Scientist: What surface does this binder cover on its target, the death domain-containing protein CRADD isoform X3 from the catfish *Ictalurus punctatus*?

Colleague: Mostly the faces of helices and the loops beside them. The patch is rich in acidic side chains and glutamines, with a few exposed aromatics. The binder is an antibody Fv, so two chains, VH and VL, share the job. Everything here is computed: the structures are models, and "better" or "worse" reflects predicted interface scores, not measured affinity.

Scientist: Here are the sequences, with each chain numbered sequentially from its first residue.
Target: MEPKHRDLLRAQRLHLCEQLVVDETIVQYLYQEDILTEGQVEEIQSQKSNKNKTLLLLSILPNRGPNAFNVFVQSLEQDFPWIKEKLLLLADEDEQDGGRGTELSNTTGEQNSPSACFEATGVSFGDSV
Starting design: VH: QVQLVQSGAEVKKPGASVKVSCKASGYSFLRSFIHWVRQAPGQGLEYMGWILPRNGFTNYAQKFQGRVTMTRDTSISTVYMEVRRLRSDDTAVYYCATVYNSDQVWGQGTLVTVSS VL: DIVMTQSPSSLSASVGDRVTITCRASQNELIYIHWYQHEPGKAPKLLIYANDNLDGGVTSRFSGSGSGTDFTLTISTLQPEDFATYYCLQQSSNLRTFGGGTKVDIK

A model of the two together, with the target as the first chain:
């Protein structure tokens, strides 16, 4: 995984634990695309809470090769397109600001405050669905 | 353009089986989930389950476990949903659906009528 | 499976009325609620996704709210085209389930 994507997932860890539902659509897609091993799928499925599934997934992904971030984002397309779009927007903001510093300096509370600590870019999430 | 085109209406007797097809076009069929939803006359919408076409993985709602089978033919970008041991209360319109590029795409629906 | 209890099952309203429809989940988990409008013979239409996000091209008369186990769809000023059946759909770590539906009829 590229350092910029590792830093993004690290900065968004709390938000993802609060917002992401790690269901079978995500897990089976990641297995199909060779991001998760069968053992890792079983480990994730064995977690008793969604928070623990999410934490475990986020600990595995950085070590799953150069395509892990892109395939993870693709796994969200079907059932969590609003989370996918948020991650892509934040990844694009990091590139515009010359790196990960903006994400590390921001509070992780953007998802917790609908009035948002980030300025609206004019991209409408509602129009894309 | 992304489309899901379903097979035509069917009339079946109780105890028979029905197999509804859903042909996908205009997107990456192998990397998308196909969901199935039905509605009986005068009833609400009922979620049935999904299939992931590349590897054929499925997940069924508990009510349908053991009676429903979803399969695919990747050479023609088509999924199938089969209901076995049909009862009169399986009379419904059956829909396939997917998400592409954050847009929901629904098939036109297939009416299955179960009557003696 | 999570049971969604949707209420009311039906209501009669006039054009211009404010309409409120509720869904309650049987379990307190991380749940996203999607709201659909459905007319017989047509595919369901997404109105609200992930509790409170308006789908593209949907009129702002529709709004969603709620968290935990209690969720609400509101139509602020009912229009003639809004007479339909409305469904909540829960999305969680469990497989999806629909609420029983709410039929909105003209008074």
């Amino acid at each position: 995984m590229e350092p910029k994507h590792r830093d993004l997932l690290r900065a968004q860890r709390l938000h993802l634990c609060e917002q992401l539902v790690v269901d079978e659509t995500i897990v089976q897609y990641l297995y199909q695309e060779d991001i998760l091993t069968e053992g890792q799928v079983e480990e994730i499925q064995s977690q008793k809470s969604n928070k623990n599934k999410t934490l475990l997934l986020l600990s595995i992904l950085p070590n799953r090769g150069p395509n892990a971030f892109n395939v993870f984002v693709q796994s969200l397309e079907q059932d969590f397109p609003w989370i996918k779009e948020k991650l892509l927007l934040l990844a694009d903001e990091d590139e515009q600001d010359g790196g990960r510093g903006t994400e590390l300096s921001n509070t992780t509370g953007e998802q917790n405050s609908p009035s948002a600590c980030f300025e609206a870019t004019g991209v409408s999430f509602g129009d894309s669905v | 353009q992304v489309q899901l085109v379903q097979s035509g209406a069917e009339v079946k007797k109780p105890g028979a089986s029905v197999k509804v097809s859903c042909k996908a076009s205009g997107y990456s069929f192998l990397r998308s989930f196909i969901h199935w939803v039905r509605q009986a006359p005068g009833q609400g919408l009922e979620y049935m389950g999904w299939i992931l076409p590349r590897n054929g993985f499925t997940n069924y709602a508990q009510k349908f476990q053991g009676r429903v089978t979803m399969t695919r033919d990747t050479s023609i970008s088509t999924v199938y949903m089969e209901v076995r041991r049909l009862r009169s209360d399986d009379t419904a319109v059956y829909y396939c659906a997917t998400v592409y590029n954050s847009d929901q795409v629904w098939g036109q629906g297939t009416l299955v009528t179960v009557s003696s | 499976d999570i049971v969604m209890t949707q209420s009311p099952s039906s209501l009669s309203a006039s054009v211009g009325d404010r309409v409120t429809i509720t869904c309650r989940a049987s379990q307190n988990e991380l749940i996203y609620i999607h709201w659909y409008q459905h007319e017989p013979g047509k595919a369901p239409k997404l109105l609200i996704y992930a509790n409170d996000n308006l789908d593209g091209g949907v009129t702002s008369r529709f709004s969603g709210s709620g968290s935990g186990t209690d969720f609400t769809l509101t139509i602020s000023t009912l229009q003639p085209e809004d007479f339909a059946t409305y469904y909540c759909l829960q999305q969680s770590s469990n497989l999806r389930t629909f609420g029983g539906g709410t039929k909105v009829d003209i008074k």

Colleague: In the starting model, VH lies over the target's E24 to E33 stretch and Q78. VH F33 and W50 rest on that stretch, and VH R54 forms a salt bridge with target E33. VL covers target Q19, V21, D79, F80 and W82, with VL Y32 at the centre and VL R96 paired with target D79.

Scientist: The starting design is our first working design. Would VL G56R, in CDR-L2, make the binder better?

Colleague: Probably not; it looks unchanged. VL G56 has no steady contact with the target, while the new arginine forms a salt bridge with target E119. Opposite charges suit each other there, yet the model gives no net gain, and the contacts don't say why. The working design stays as it was.

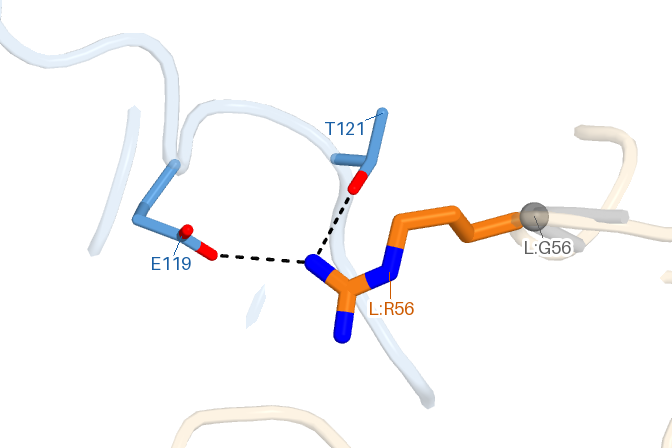
VL G56R near target E119 and T121, with the old side chain in gray, the new one in orange, the target in blue, and the old binder laid onto the new pose. Only one of the repeated predictions is pictured each time, with dashes for its possible hydrogen bonds; the description keeps to bonds found in a majority of the models.

Scientist: How would you describe the impact of VL D55E, right beside it, on binding?

Colleague: Negligible, most likely. Neither the aspartate nor the glutamate makes a steady contact with the target. The mutation keeps the negative charge and only lengthens the side chain, so a flat prediction is plausible. It isn't carried forward.

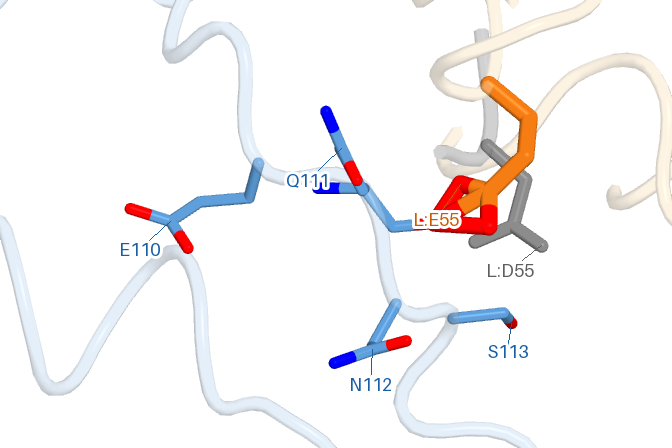
VL D55E near target E110, Q111, N112 and S113, with the old binder laid onto the new pose.

Scientist: Claim: the VL Q91H variant, changed in CDR-L3, is a better binder than the working design. Agree or disagree?

Colleague: Agree; it is predicted to bind better. VL Q91 hydrogen-bonds to the backbone of target D79 and lies against D79 and F80. Histidine keeps those two neighbours but hydrogen-bonds to target D23 instead. VL R96 also picks up a salt bridge with D23. A likely reason is that histidine, which can carry positive charge, suits this acidic corner. VL H91 joins the working design.

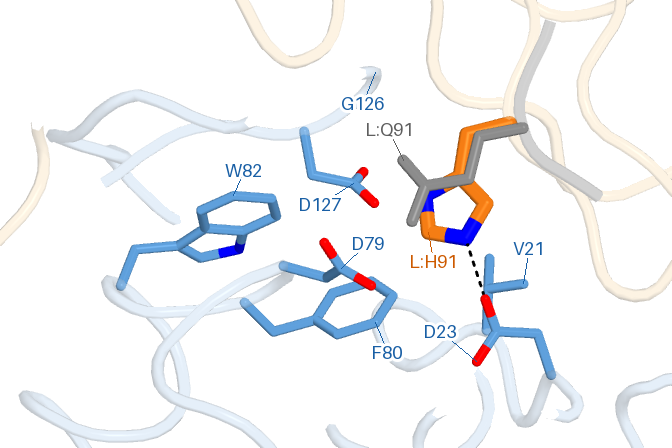
VL Q91H near target V21, D23, D79, F80 and W82.

Scientist: With VL H91 in place, what's the binding outcome of VL Y32M, in CDR-L1?

Colleague: A reduction, by prediction. VL Y32 touches target Q19, V21, F80 and W82, and hydrogen-bonds to both the side chain and backbone of Q19. Methionine keeps only F80 and W82. It is greasy enough for those two, but it has no hydroxyl to offer Q19, which probably costs binding. VL Y32 stays.

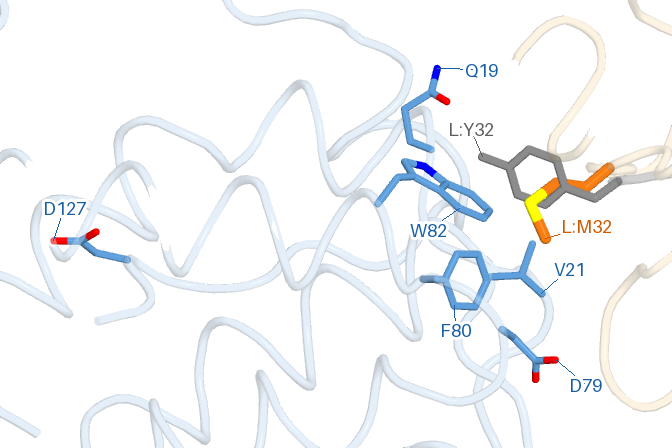
VL Y32M near target Q19, V21, D79, F80 and W82.

Scientist: Would a four-part VH variant, R31K/F33H/N55T/V99T, make the binder better? That's two mutations in CDR-H1, one in CDR-H2 and one in CDR-H3.

Colleague: Probably not; it looks unchanged. VH H33 hydrogen-bonds to target Q78 and D79, but loses the contact F33 had with Y29. VH K31 gives up arginine's salt bridge with target E33 and its hydrogen bond to Y29, keeping only glancing contact. VH T55 settles on target Q32, and T99 stays on Q78 as valine did. Gains and losses may cancel, but the combination can't tell us which mutation does what. None is kept.

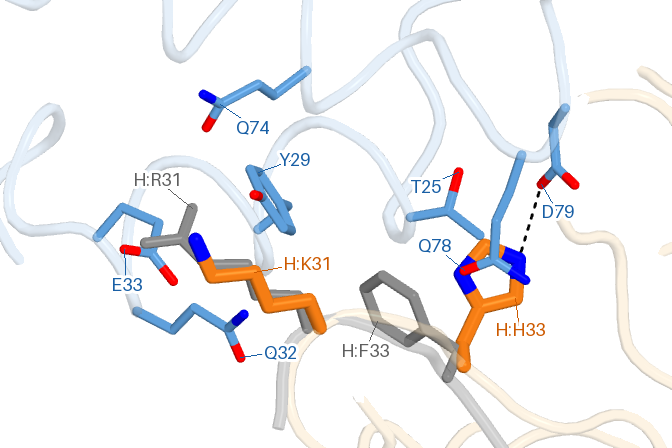
VH F33H and R31K near target T25, Y29, Q32, E33, Q78 and D79.

Scientist: So VH F33 is still there. How would you describe the impact of VH F33Y on binding?

Colleague: Negative, most likely. Phenylalanine sits against target T25 and Y29. Tyrosine stays on T25, reaches Q78 and hydrogen-bonds to the backbone of E24 and T25, but it leaves Y29. Nearby, VH W50 loses its contact with target Q28. The added hydroxyl brings new polar contacts, yet they don't seem to repay what is lost. VH F33 remains.

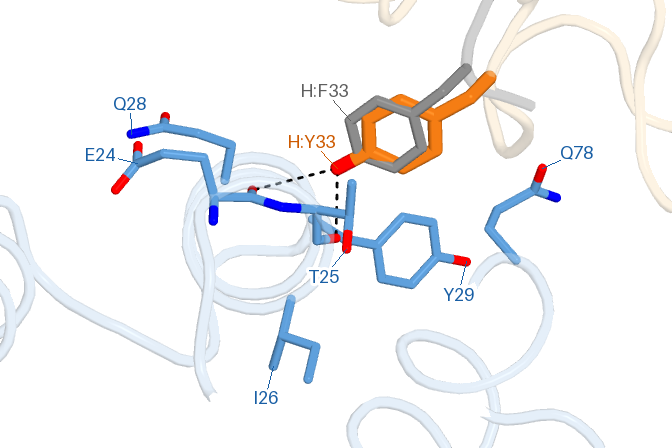
VH F33Y near target E24, T25, Q28, Y29 and Q78.

Scientist: Claim: the VL R96Q variant, changed in CDR-L3, is a better binder than the working design. Agree or disagree?

Colleague: Disagree; it is predicted to bind worse. VL R96 forms salt bridges with target D23 and D79. Glutamine is polar but uncharged, so both are gone, leaving slight contact with D79, S124 and F125. Losing the positive charge beside two aspartates is the likely reason. VL R96 stays.

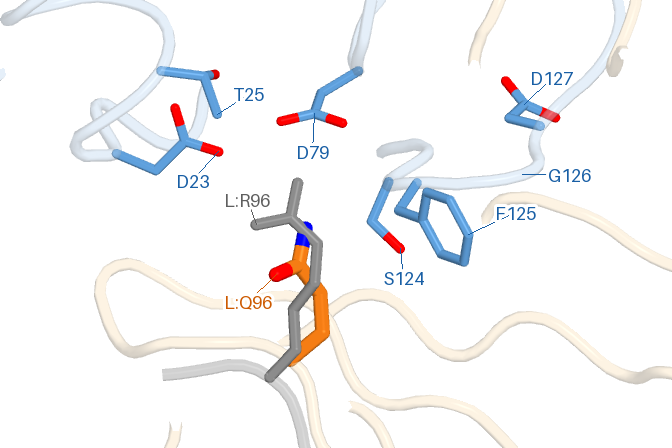
VL R96Q near target D23, T25, D79, S124 and F125.

Scientist: What's the binding outcome of VH N55T/F57T/Q104V together with VL A50L?

Colleague: A reduction, in the model. VH F57 covers target Q28 and Y31, and threonine keeps only Q28. VH T55 gains contact with Q32, VH residue 104 has no steady contact before or after, and VL L50 stays on W82 just as alanine did. Elsewhere, VH R31 loses its salt bridge with target E33 and VL Y49 leaves W82. The smaller side chain at VH 57 is one suspect, but nothing here isolates it. All four mutations are dropped.

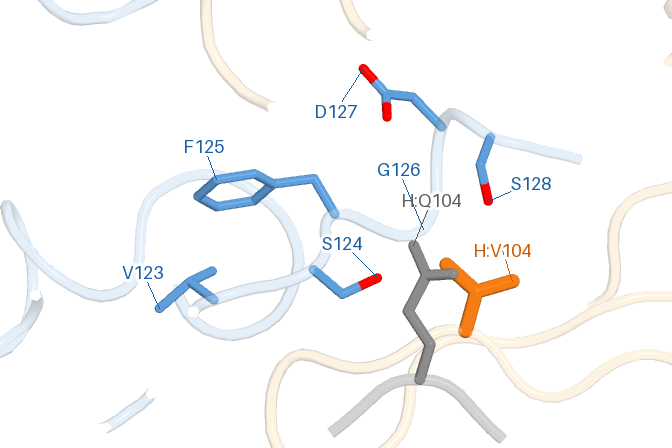
VH Q104V near target V123, S124, F125, G126, D127 and S128.

Scientist: Back to CDR-H1. Would VH F33L make the binder better?

Colleague: Probably not; it looks far worse, a large predicted drop. Leucine keeps target T25 but loses Y29. VH R31 also loses its salt bridge with E33, and VH W50 its contact with Q28. Leucine is hydrophobic like phenylalanine but has no aromatic ring, and that is probably part of the problem. VH F33 stays in the working design.

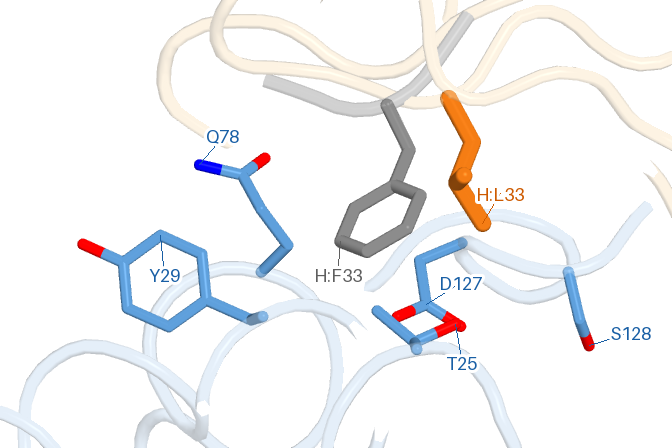
VH F33L near target T25, Y29 and Q78.

Scientist: How would you describe the impact of VH R54G/F57Y/V99R plus VL S93P on binding?

Colleague: Negligible, most likely. VH G54 loses arginine's salt bridge with target E33, though its backbone hydrogen-bonds to Q32. VH Y57 trades Y31 for E24, including a hydrogen bond. VH R99 stays on Q78, adding a hydrogen bond to its backbone and contact with P81. VL P93 rests on V21, where serine made only light contacts. The lost charge pair may be offset by the new contacts, but their shares can't be separated. None is carried forward.

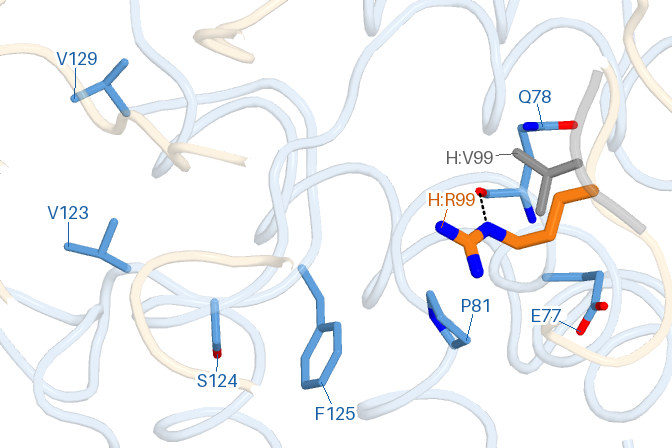
VH V99R near target E77, Q78, P81, V123, S124 and F125.

Scientist: Claim: the VH W50D variant, changed in CDR-H2, is a better binder than the working design. Agree or disagree?

Colleague: Disagree; it is predicted to bind worse. VH W50 lies across target E24, T25 and Q28, while aspartate touches nothing steadily. VH F33 and F57 move onto E24 without making up for it. The mutation swaps a broad aromatic for a small acid next to a glutamate, so lost surface and like charges probably both count against it. VH W50 stays.

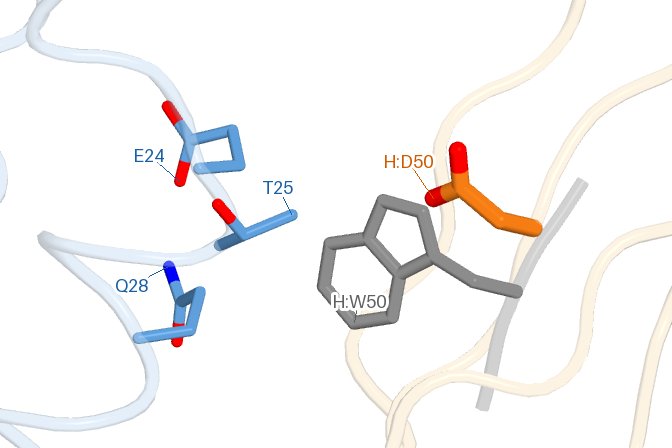
VH W50D near target E24, T25 and Q28.

Scientist: What's the binding outcome of VH L52S, two positions along?

Colleague: No meaningful shift is predicted. Leucine rests on target Q32, and serine hydrogen-bonds to it instead. A polar contact seems to stand in for a greasy one, which is reasonable against a glutamine. VH R31 loses its salt bridge with E33 here too, without a visible penalty. The working design keeps VH L52.

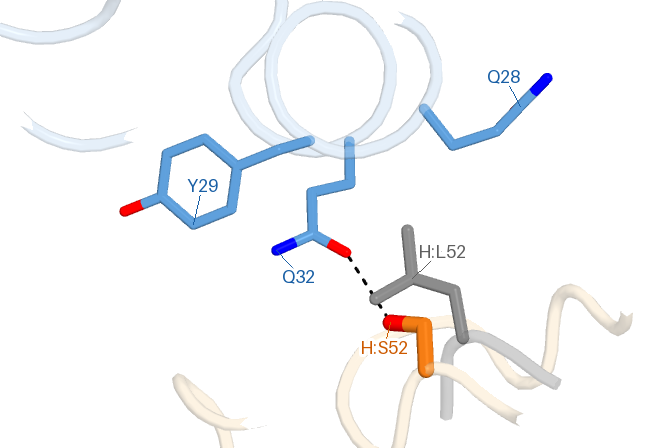
VH L52S near target Q28, Y29 and Q32.

Scientist: Histidine at VH 33 has only appeared in a mixture. Would VH F33H alone make the binder better?

Colleague: Probably, yes. On its own, histidine keeps phenylalanine's contacts with target T25 and Y29, adds Q78, and hydrogen-bonds to the backbone of T25. VH H35 also gains a hydrogen bond to Q78. Tyrosine reached the T25 backbone too but left Y29, so the likely advantage is adding polar contacts while holding on to Y29. In the earlier mixture histidine had lost Y29, and its companions may have masked its benefit. VH H33 joins VL H91 in the working design.

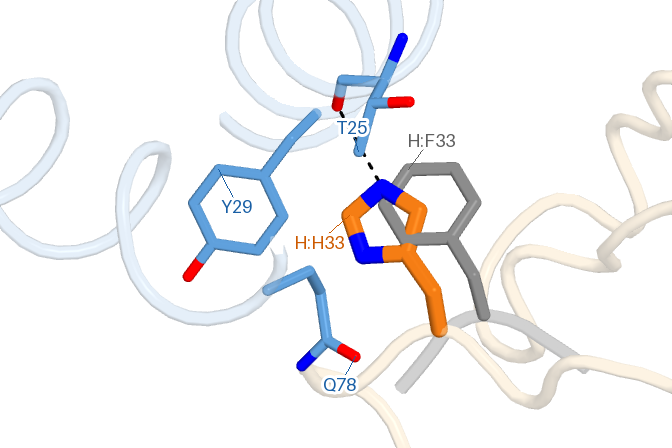
VH F33H near target T25, Y29 and Q78.

Scientist: How would you describe the impact of VL R96K on binding?

Colleague: Negligible, most likely. In the current model VL R96 has salt bridges with target D23 and D79 and a hydrogen bond to T25. Lysine keeps only the bridge to D79. Set beside the glutamine variant, this suggests that a positive charge matters more here than arginine's full set of contacts. The working design keeps VL R96.

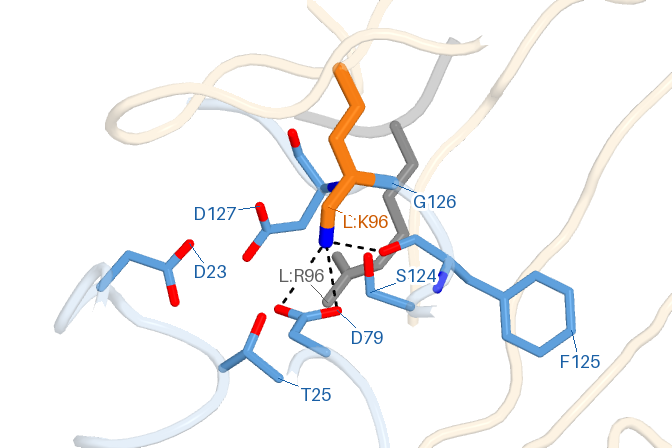
VL R96K near target D23, T25, D79, S124 and F125.

Scientist: Claim: the VH L30T/R31K/F57Y/Y100V variant is a better binder than the working design. Agree or disagree?

Colleague: Agree; it is predicted to bind better. VH T30 keeps the backbone hydrogen bond to target Q32 that L30 made. VH K31 touches Y29 and E33 only lightly, and V100 brushes E77 much as tyrosine did. VH Y57 stays on Q28 and gains a hydrogen bond to E24, while VH S102 gains one to K84. Tyrosine's added hydroxyl beside a glutamate is a plausible contributor, but the four mutations came together, so none can claim the credit. All four are carried forward.

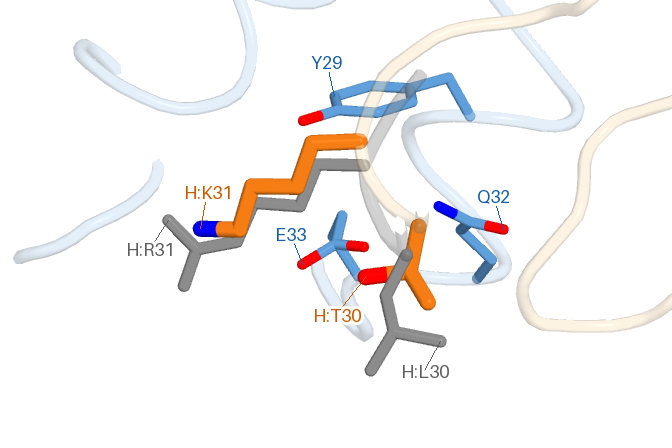
VH R31K and L30T near target Y29, Q32 and E33.

Scientist: Which design is the overall best, then?

Colleague: This last one: VL Q91H with VH F33H and L30T/R31K/F57Y/Y100V. It is predicted to be far better than the starting design, though whether it really binds is unknown.
Final design: VH: QVQLVQSGAEVKKPGASVKVSCKASGYSFTKSHIHWVRQAPGQGLEYMGWILPRNGYTNYAQKFQGRVTMTRDTSISTVYMEVRRLRSDDTAVYYCATVVNSDQVWGQGTLVTVSS VL: DIVMTQSPSSLSASVGDRVTITCRASQNELIYIHWYQHEPGKAPKLLIYANDNLDGGVTSRFSGSGSGTDFTLTISTLQPEDFATYYCLQHSSNLRTFGGGTKVDIK

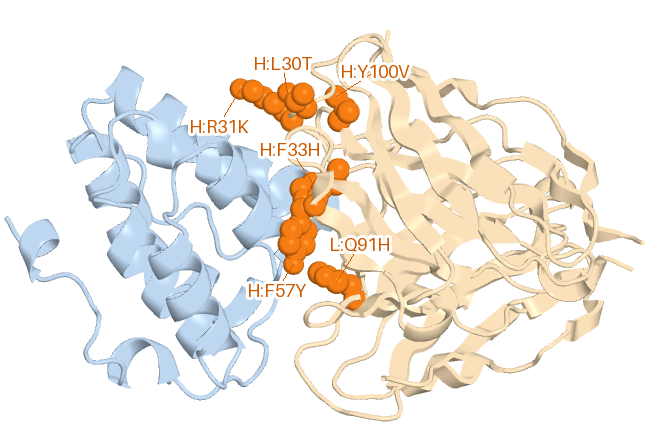
The whole final complex, with the target in pale blue, the binder in pale orange, and side chains that differ from the start as orange spheres.

Scientist: What does this target want from a binder?

Colleague: The predictions favor an aromatic side chain at VH 33 that touches both T25 and Y29 of the target. Histidine does best, tyrosine is worse, and leucine is much worse. They favor keeping the broad tryptophan at VH 50 over E24, T25 and Q28, and avoiding an acid there.

On VL, they favor tyrosine at 32, which combines ring contacts with hydrogen bonds to Q19, and histidine at 91, near D23. VL 96 should be positively charged to face D79: lysine does about as well as arginine, but neutral glutamine does not.

Scientist: And the less certain positions?

Colleague: VH 52 tolerates leucine or serine against Q32. Tyrosine at VH 57 looks promising for reaching E24, but it was only tried in company, once with no change and once with a gain. Threonine there appeared only in a worse mixture. The salt bridge from VH R54 to E33 is sensible to keep, though its loss was never tested alone. At VL 55 and 56, the mutations tried bring no predicted gain, even when one adds a salt bridge. So the predictions favor well-matched contacts at the centre over extra charge at the edge.